# Designing a minibinder against a NIPSNAP domain protein

The target was a NIPSNAP domain-containing protein from Alphaproteobacteria, possibly just one domain of it. Its site spanned helices, strands and loops, mixing aromatic and aliphatic side chains with polar ones.

Target: MNLYHCQIDLQHEAKALAFASAVEQWMEYLKSRGAITGWRLLRRKLNLANDTCKDFLLEIEFENMTQLDQAFRILGEHDEEVARLYANVNVLIARSDFGLYRPFPDPERAERMALI

Starting 68-residue minibinder: HETLEELIERFDRVMAKQARLFFVGGPEAAARLGVSGTPEDMLEAFRKLYPEAEEIREEIRAAIAAQQ

Predicted structure:
């Protein structure tokens, strides 16, 4: 299991439910294409977070790095639907901070070779 | 004359740029890559990175083959 972990603050004028809907459409498209295995969108509980935490957390799961590369190939396609789904999410974002994580310990070398 | 390890590190750096633009980017992420924050420009920037990653991938394959 590999995890894309992204903290997000929205644009000042952005509506949270519109963001959630846009994220769902984008993530479900990627899942239908076999590019991700799962995702979750979480909203920060104001009283239970450090000052540096952003308002939303998007977590996206991949089986392996080959699946992530497939997702990158989908975005690289000249496809109007992909461009619209991407834009609908990204127009609402002011700031984001991400990391890509893997289980530890694991055979990272073998997973990386699968991308090649 | 990069080593296999150096090629993998360079590939990882391109992958990190792609990941920054792919799922959730926003204007701040675009600015770190020197592009405007419009979704159209971010997508174009991502599409330019894809051939770069593919070239490094081919170099890695060649390096592995040379070691066998």
């Amino acid at each position: 299991m590999n995890l894309y972990h992204c903290q997000i603050d929205l644009q000042h004028e952005a509506k949270a439910l519109a963001f959630a809907s846009a994220v769902e459409q984008w993530m479900e498209y990627l899942k239908s294409r076999g590019a991700i295995t799962g995702w979750r969108l979480l909203r920060r509980k104001l009283n239970l977070a450090n000052d540096t935490c952003k308002d939303f957390l998007l977590e996206i799961e991949f089986e392996n790095m080959t699946q992530l590369d497939q997702a990158f190939r989908i975005l690289g396609e000249h496809d109007e639907e992909v461009a619209r789904l991407y834009a609908n999410v990204n127009v609402l974002i002011a700031r984001s901070d991400f990391g890509l994580y893997r289980p530890f310990p694991d055979p990272e070398r073998a997973e990386r070779m699968a991308l090649i | 004359h990069e080593t296999l390890e150096e090629l993998i590190e360079r590939f990882d750096r391109v992958m990190a740029k792609q990941a920054r633009l792919f799922f959730v980017g926003g204007p701040e992420a675009a600015a770190r890559l020197g592009v405007s924050g419009t979704p159209e420009d971010m997508l174009e920037a991502f599409r330019k990175l894809y051939p770069e990653a593919e070239e490094i991938r081919e170099e890695i394959r060649a390096a592995i083959a040379a070691q066998q």

All structures were modelled, and every binding verdict was predicted from them rather than measured. Each mutant was made from the baseline, meaning the best design so far. The starting design had no reliable pose on the target.

## Mutant 1

If I had to sum up methionine in place of Phe23, phenylalanine in place of Pro27 and tyrosine in place of Glu28 in a word, the prediction would be neutral. In the binder's loop, Met23 lay against the target's Tyr4, Trp26, Met27, Leu58 and Ile60. The new helix 2 aromatics only grazed the target, perhaps burying too little surface to help.

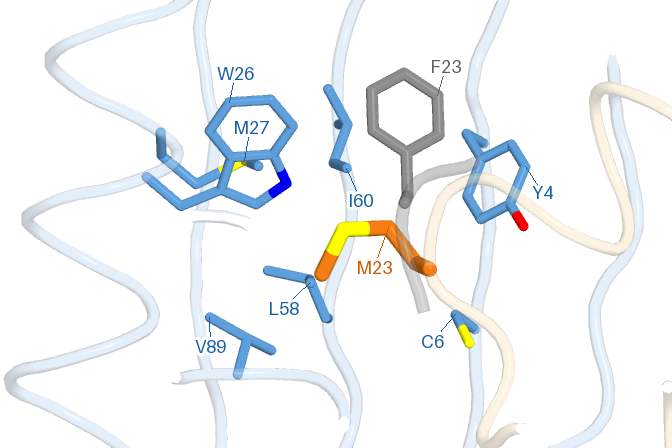
Methionine in place of Phe23 near target Tyr4, Trp26 and Met27, with the old side chain gray, the new one orange and target residues blue. Here and below, any dashes link polar atoms that lie close in one sampled model; the discussion ignores those that don't recur across predictions.

## Mutant 2

The predicted outcome of tyrosine in place of Leu21 and valine in place of both Phe46 and Arg57 was no real change in binding. These mutations in helices 1 and 3 left the pose uncertain, with no contacts to interpret.

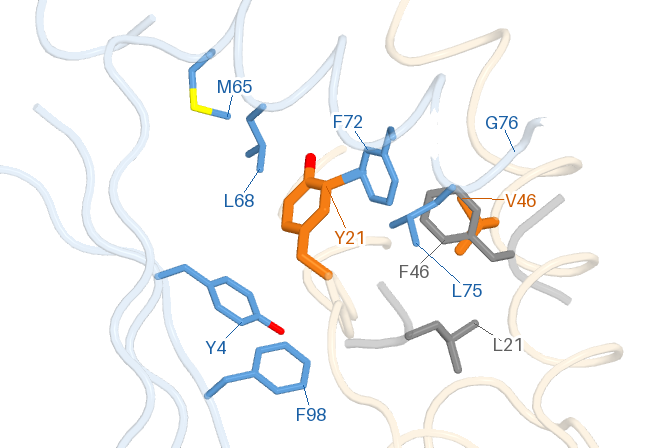
Valine in place of Phe46 and tyrosine in place of Leu21, with target Tyr4, Phe72 and Leu75.

## Mutant 3

For aspartate in place of Ile60, the computed verdict was an impaired binder. Putting a charge at a hydrophobic position may have destabilized helix 3, but there was no dependable pose to explain the result.

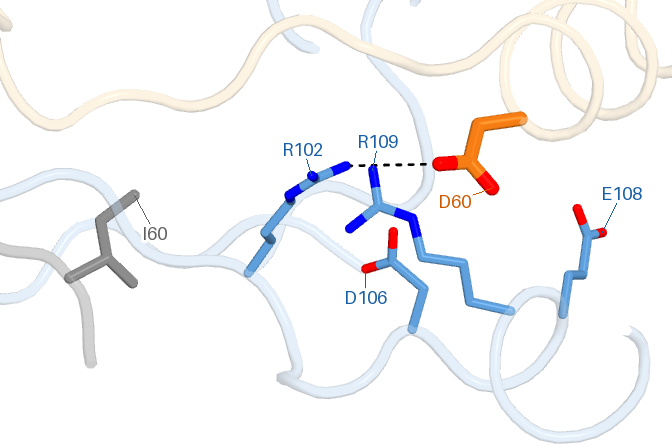
Aspartate in place of Ile60, the old binder overlaid on the new pose, with target Arg102, Asp106 and Arg109.

## Mutant 4

Introduced together, serine in place of Ala19, alanine in place of Arg20 and arginine in place of Met42 were predicted to be neutral. Again, changes to helices 1 and 3 yielded no convincing placement, and the starting design remained the baseline.

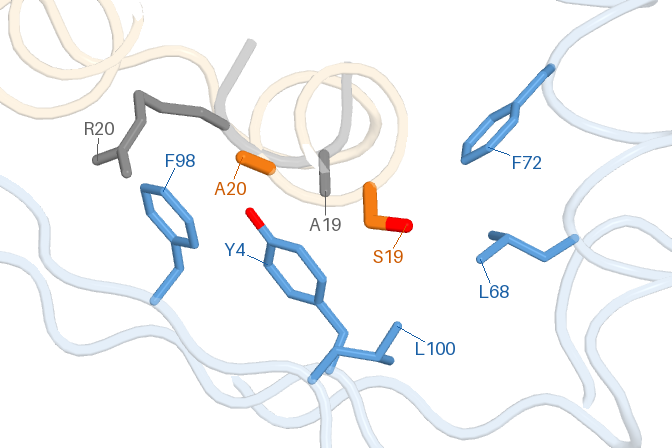
Serine in place of Ala19 and alanine in place of Arg20, with target Tyr4, Phe72 and Phe98.

## Mutant 5

Summed up briefly, proline in place of both Val24 and Gly25, with glutamine in place of Met42, was predicted to be far better. All three mutations entered the baseline.

The binder now had a defined pose. Its loop set Pro24 against target Tyr86, Val89, Asn90 and Ile93, while the Pro25 backbone hydrogen-bonded to target Ser96. From helix 3, Gln42 rested on target Tyr86 and hydrogen-bonded to Asn90. Prolines restrict backbone motion and may have preshaped the loop, although no mutation could be credited alone.

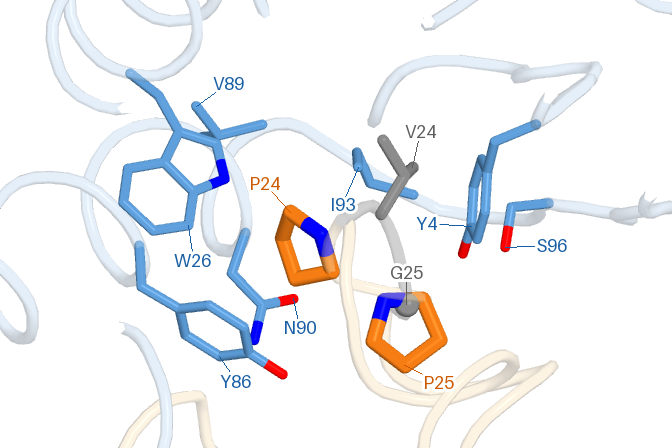
Prolines in place of Val24 and Gly25, with target Tyr86, Asn90, Ile93 and Ser96.

## Mutant 6

The outcome of leucine in place of Pro39 was a predicted loss of binding. This helix 3 position shifted from target Ala87 and Asn90 to Tyr86 and Ala87, and binder Gln42 lost its hydrogen bond to target Asn90. The compact proline probably seated the helix better.

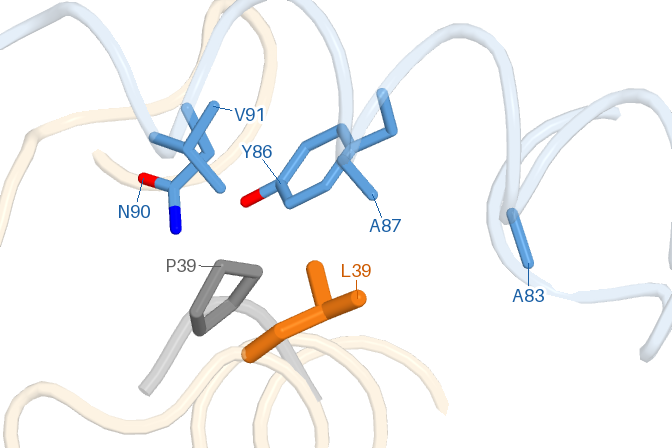
Leucine in place of Pro39, with target Tyr86, Ala87 and Asn90.

## Mutant 7

With leucine in place of Pro25, the modelled verdict was a severely impaired binder. The loop added a backbone hydrogen bond with target Ser96, but binder Phe22 lost target Leu30, and binder Phe23 traded target Val23 and Met27 for Cys6. Proline may have been positioning those aromatic neighbours.

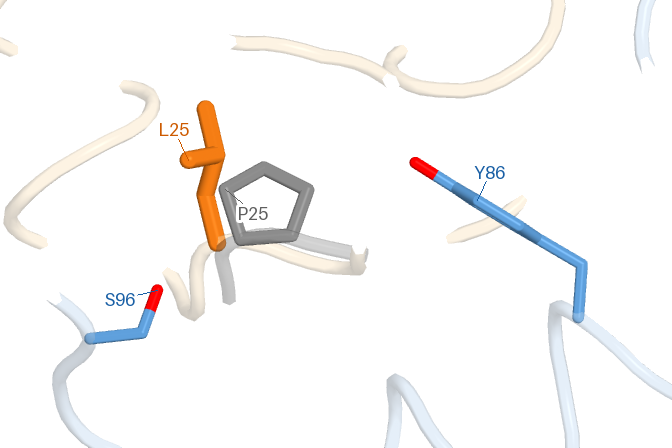
Leucine in place of Pro25, with target Tyr86 and Ser96.

## Mutant 8

Together, glutamate in place of Arg20, alanine in place of Pro25 and tyrosine in place of Gln42 were a predicted setback. Binder Glu20 still met target Phe98, but Ala25 lacked the hydrogen bond to target Ser96, and Tyr42 touched target Asn90 without bonding to it. Either missing bond could have contributed.

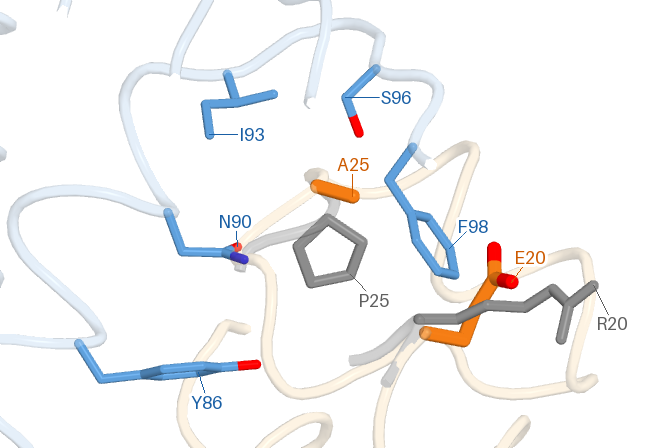
Alanine in place of Pro25 and glutamate in place of Arg20, with target Asn90, Ser96 and Phe98.

## Mutant 9

My summary of the prediction for asparagine in place of Pro25 would be far worse. The bond to target Ser96 survived, yet binder Phe23 lost target Val23 and binder Pro27 lost target Ala94. A polar replacement had fared like a greasy one, suggesting that proline's ring was what mattered.

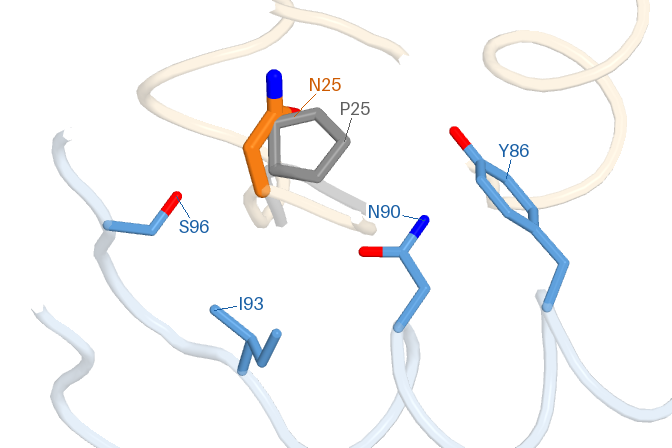
Asparagine in place of Pro25, with target Asn90, Ile93 and Ser96.

## Mutant 10

The computed outcome of methionine in place of Phe22 was weaker binding. At the end of helix 1, the ring had nestled among target Tyr4, Leu30, Phe62, Ala71, Phe72 and Leu75. Methionine missed Leu30 and Ala71, apparently too slender to fill this pocket.

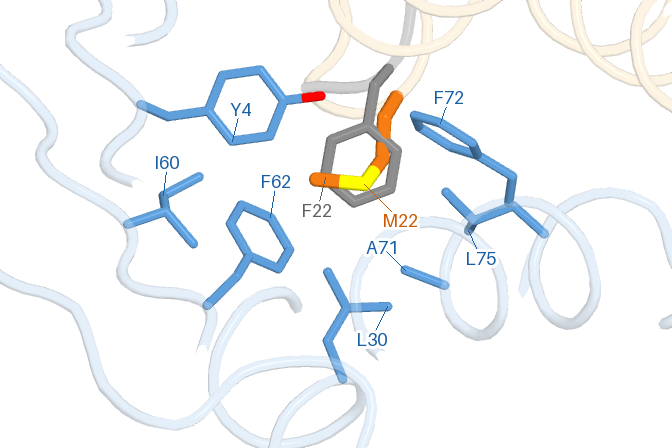
Methionine in place of Phe22, with target Tyr4, Leu30, Ala71 and Phe72.

## Mutant 11

For serine in place of Pro25, leucine in place of Pro39 and threonine in place of Gln42, the predicted verdict was a greatly impaired binder. The Ser25 backbone bonded to target Asn90 instead of Ser96, the shorter Thr42 only brushed target Tyr86, and binder Ala19 and Phe22 lost their contacts with target Tyr4. The damage could not be assigned to one mutation.

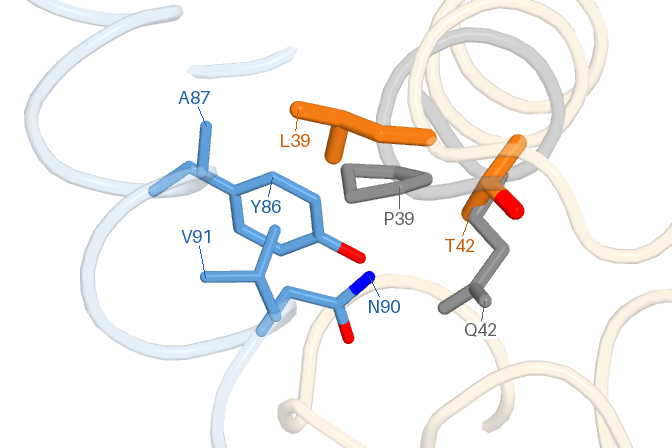
Leucine in place of Pro39 and threonine in place of Gln42, with target Tyr86, Ala87 and Asn90.

## Mutant 12

Introduced together, methionine in place of both Pro24 and Leu43 and valine in place of Pro39 were a large predicted setback. Binder Met24 reached target Trp26, while neighbouring Phe23 lost target Ile8, Val23 and Trp26, suggesting competition for space. In helix 3, Met43 lacked leucine's contact with target Leu75.

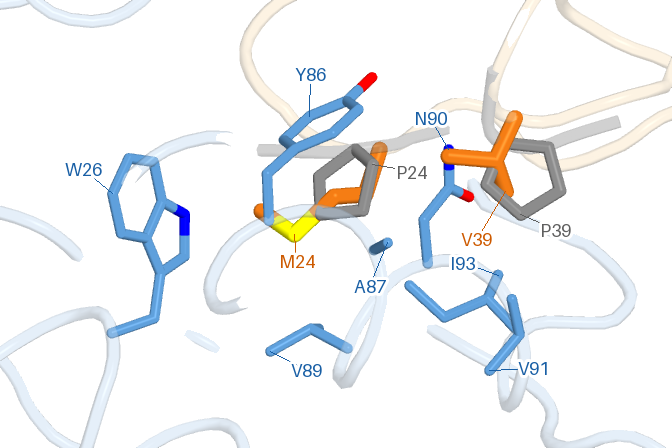
Methionine in place of Pro24 and valine in place of Pro39, with target Trp26, Tyr86 and Val91.

## Mutant 13

In a word, tyrosine in place of Met15 was predicted to be better, and it joined the baseline. This helix 1 position kept its contact with target Phe72 and also reached Leu115. The broad ring plausibly covered more hydrophobic surface.

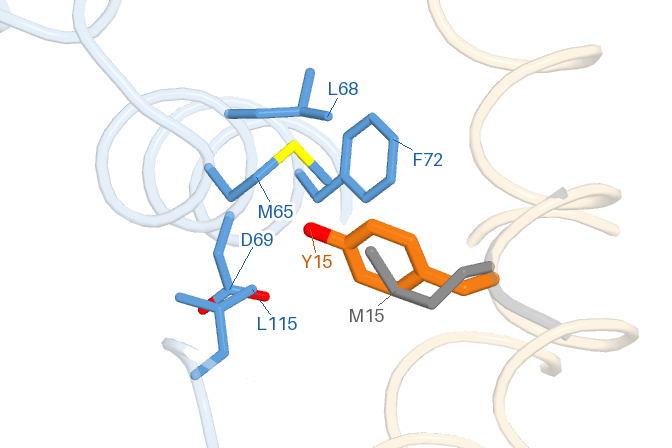
Tyrosine in place of Met15, with target Asp69, Phe72 and Leu115.

## Mutant 14

The outcome of isoleucine in place of Arg20 was a large loss of predicted binding. Either side chain lay against target Phe98, but hydrogen bonds vanished between binder Gly26 and target Asn90, binder Glu28 and target Ala94, and binder Arg47 and target Leu75. A beta-branched residue in helix 1 may have shifted how the whole binder sat.

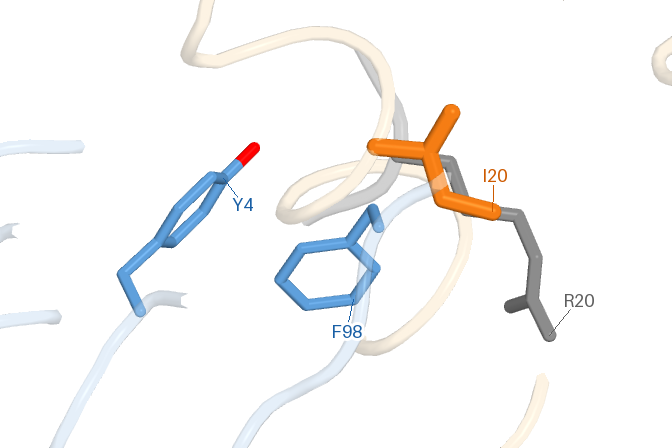
Isoleucine in place of Arg20, with target Tyr4 and Phe98.

## Mutant 15

For leucine in place of Pro25, now alongside Tyr15, the computed verdict was again a severely impaired binder. Despite extra backbone bonding to target Ser96, binder Gly26 and Glu28 lost their bonds to target Asn90 and Ala94, consistent with a distorted loop.

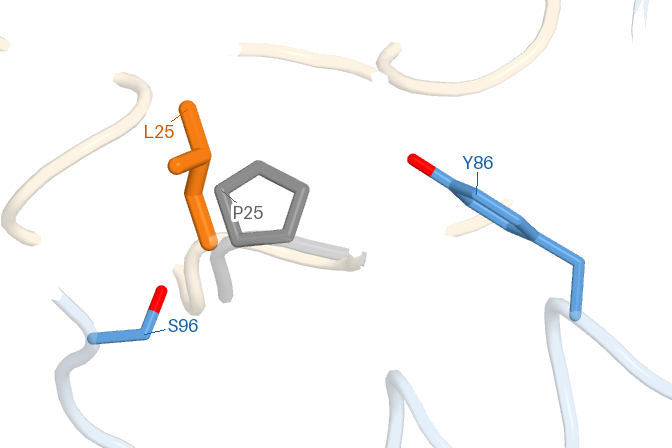
Leucine in place of Pro25, with target Tyr86 and Ser96.

## Mutant 16

Introduced into helix 1, methionine in place of Gln18 was a predicted improvement and was carried forward. Both residues touched target Phe72, but a nonpolar thioether probably suited that ring better than an amide. Binder Pro24 also picked up contact with target Ile93.

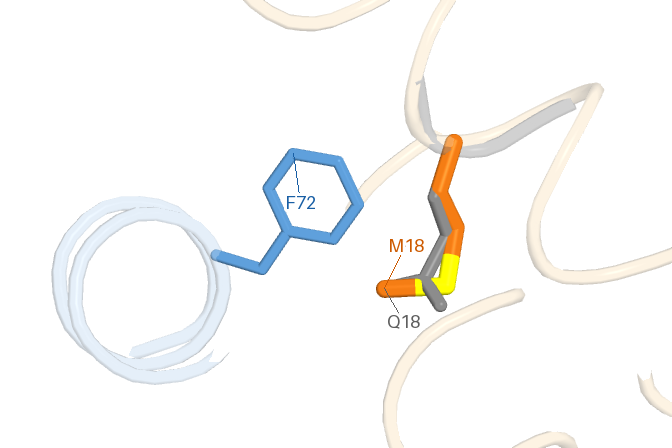
Methionine in place of Gln18, with target Phe72.

## Mutant 17

My one word for phenylalanine in place of Tyr50, going by the prediction, would be neutral, so tyrosine stayed. Removing the hydroxyl cost helix 3 a hydrogen bond to target Arg73, but the ring still met Phe72 and Arg73 and added Gly76. A new salt bridge from binder Glu54 to target Arg73 may have compensated.

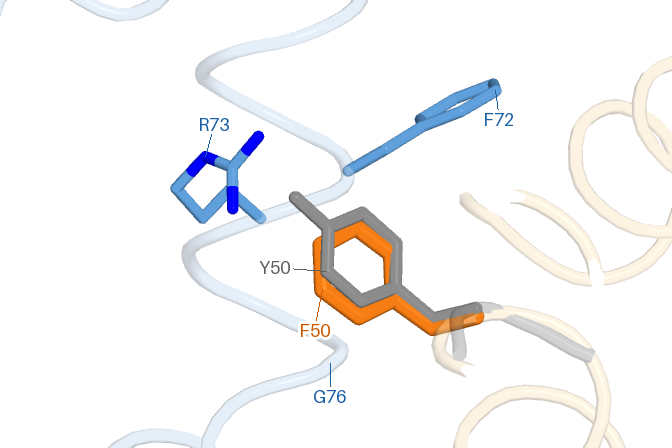
Phenylalanine in place of Tyr50, with target Phe72, Arg73 and Gly76.

## Mutant 18

The modelled outcome of valine in place of Pro24, histidine in place of Pro27 and glutamine in place of Arg32 was a large loss of binding. Binder Val24 left target Tyr86, Val89 and Asn90 for Cys6, Ile8 and Leu58, suggesting a repositioned loop. In helix 2, His27 gained hydrogen bonds to target Gln11 and Ala94, but uncharged Gln32 gave up arginine's salt bridge to target Asp97 and its bond to Ser96.

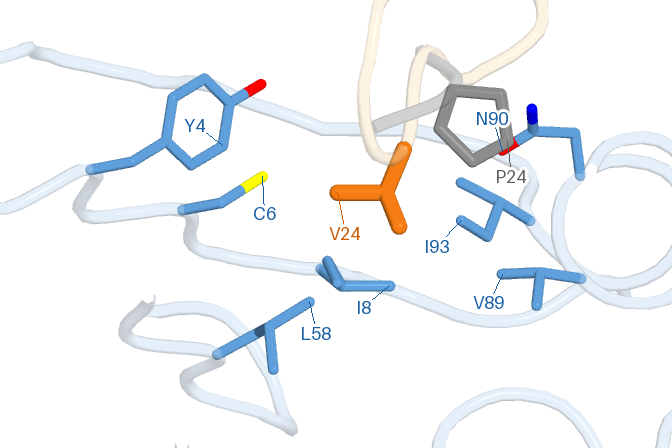
Valine in place of Pro24, with target Cys6, Ile8, Leu58 and Ile93.

## Mutant 19

With glutamine in place of Leu21, the predicted verdict was an impaired binder. The backbone bond from helix 1 to target Tyr86 persisted, so the effect was probably indirect. Binder Phe23 lost its hydrogen bond to target Trp26, as did binder Tyr50 with target Arg73.

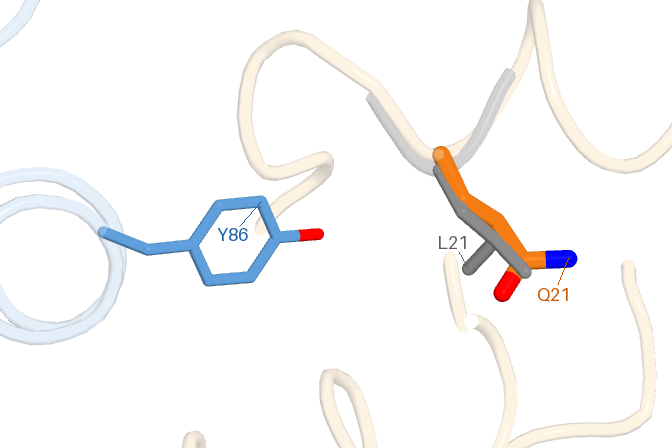
Glutamine in place of Leu21, with target Tyr86.

## The best design and what this target wanted

Mutant 16 was the best overall, carrying Tyr15, Met18, Pro24, Pro25 and Gln42. Its interface was confidently modelled, and its predicted binding was far better than the starting design's.

Final sequence: HETLEELIERFDRVYAKMARLFFPPGPEAAARLGVSGTPEDQLEAFRKLYPEAEEIREEIRAAIAAQQ

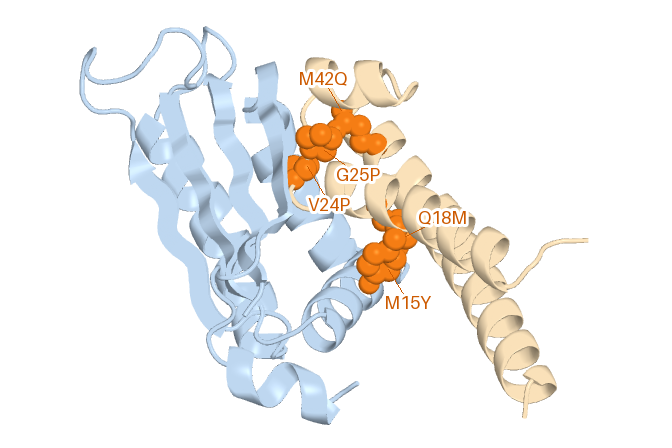
The final complex, with the target pale blue, the binder pale orange and side chains that differ from the start as orange spheres.

The predictions favored aromatic anchors beside a stiff loop. Binder Phe22 filled the pocket around target Leu30 and Leu75, while binder Phe23 lay among target Tyr4, Trp26 and Met27, followed by prolines at binder positions 24 and 25. Target Phe72 was best served by aromatic or nonpolar partners, with tyrosine at binder position 15, methionine at 18 and either tyrosine or phenylalanine at 50.

Around that core, the favored design kept its Pro39 and Gln42 beside target Asn90 and its Arg32 paired with target Asp97, though positions 32 and 42 were never changed alone. The predictions argued most strongly against replacing the binder's Pro25 or putting isoleucine at 20, and also against methionine at 22 or glutamine at 21. Extra local contacts did not pay when the aromatic anchors lost their own packing.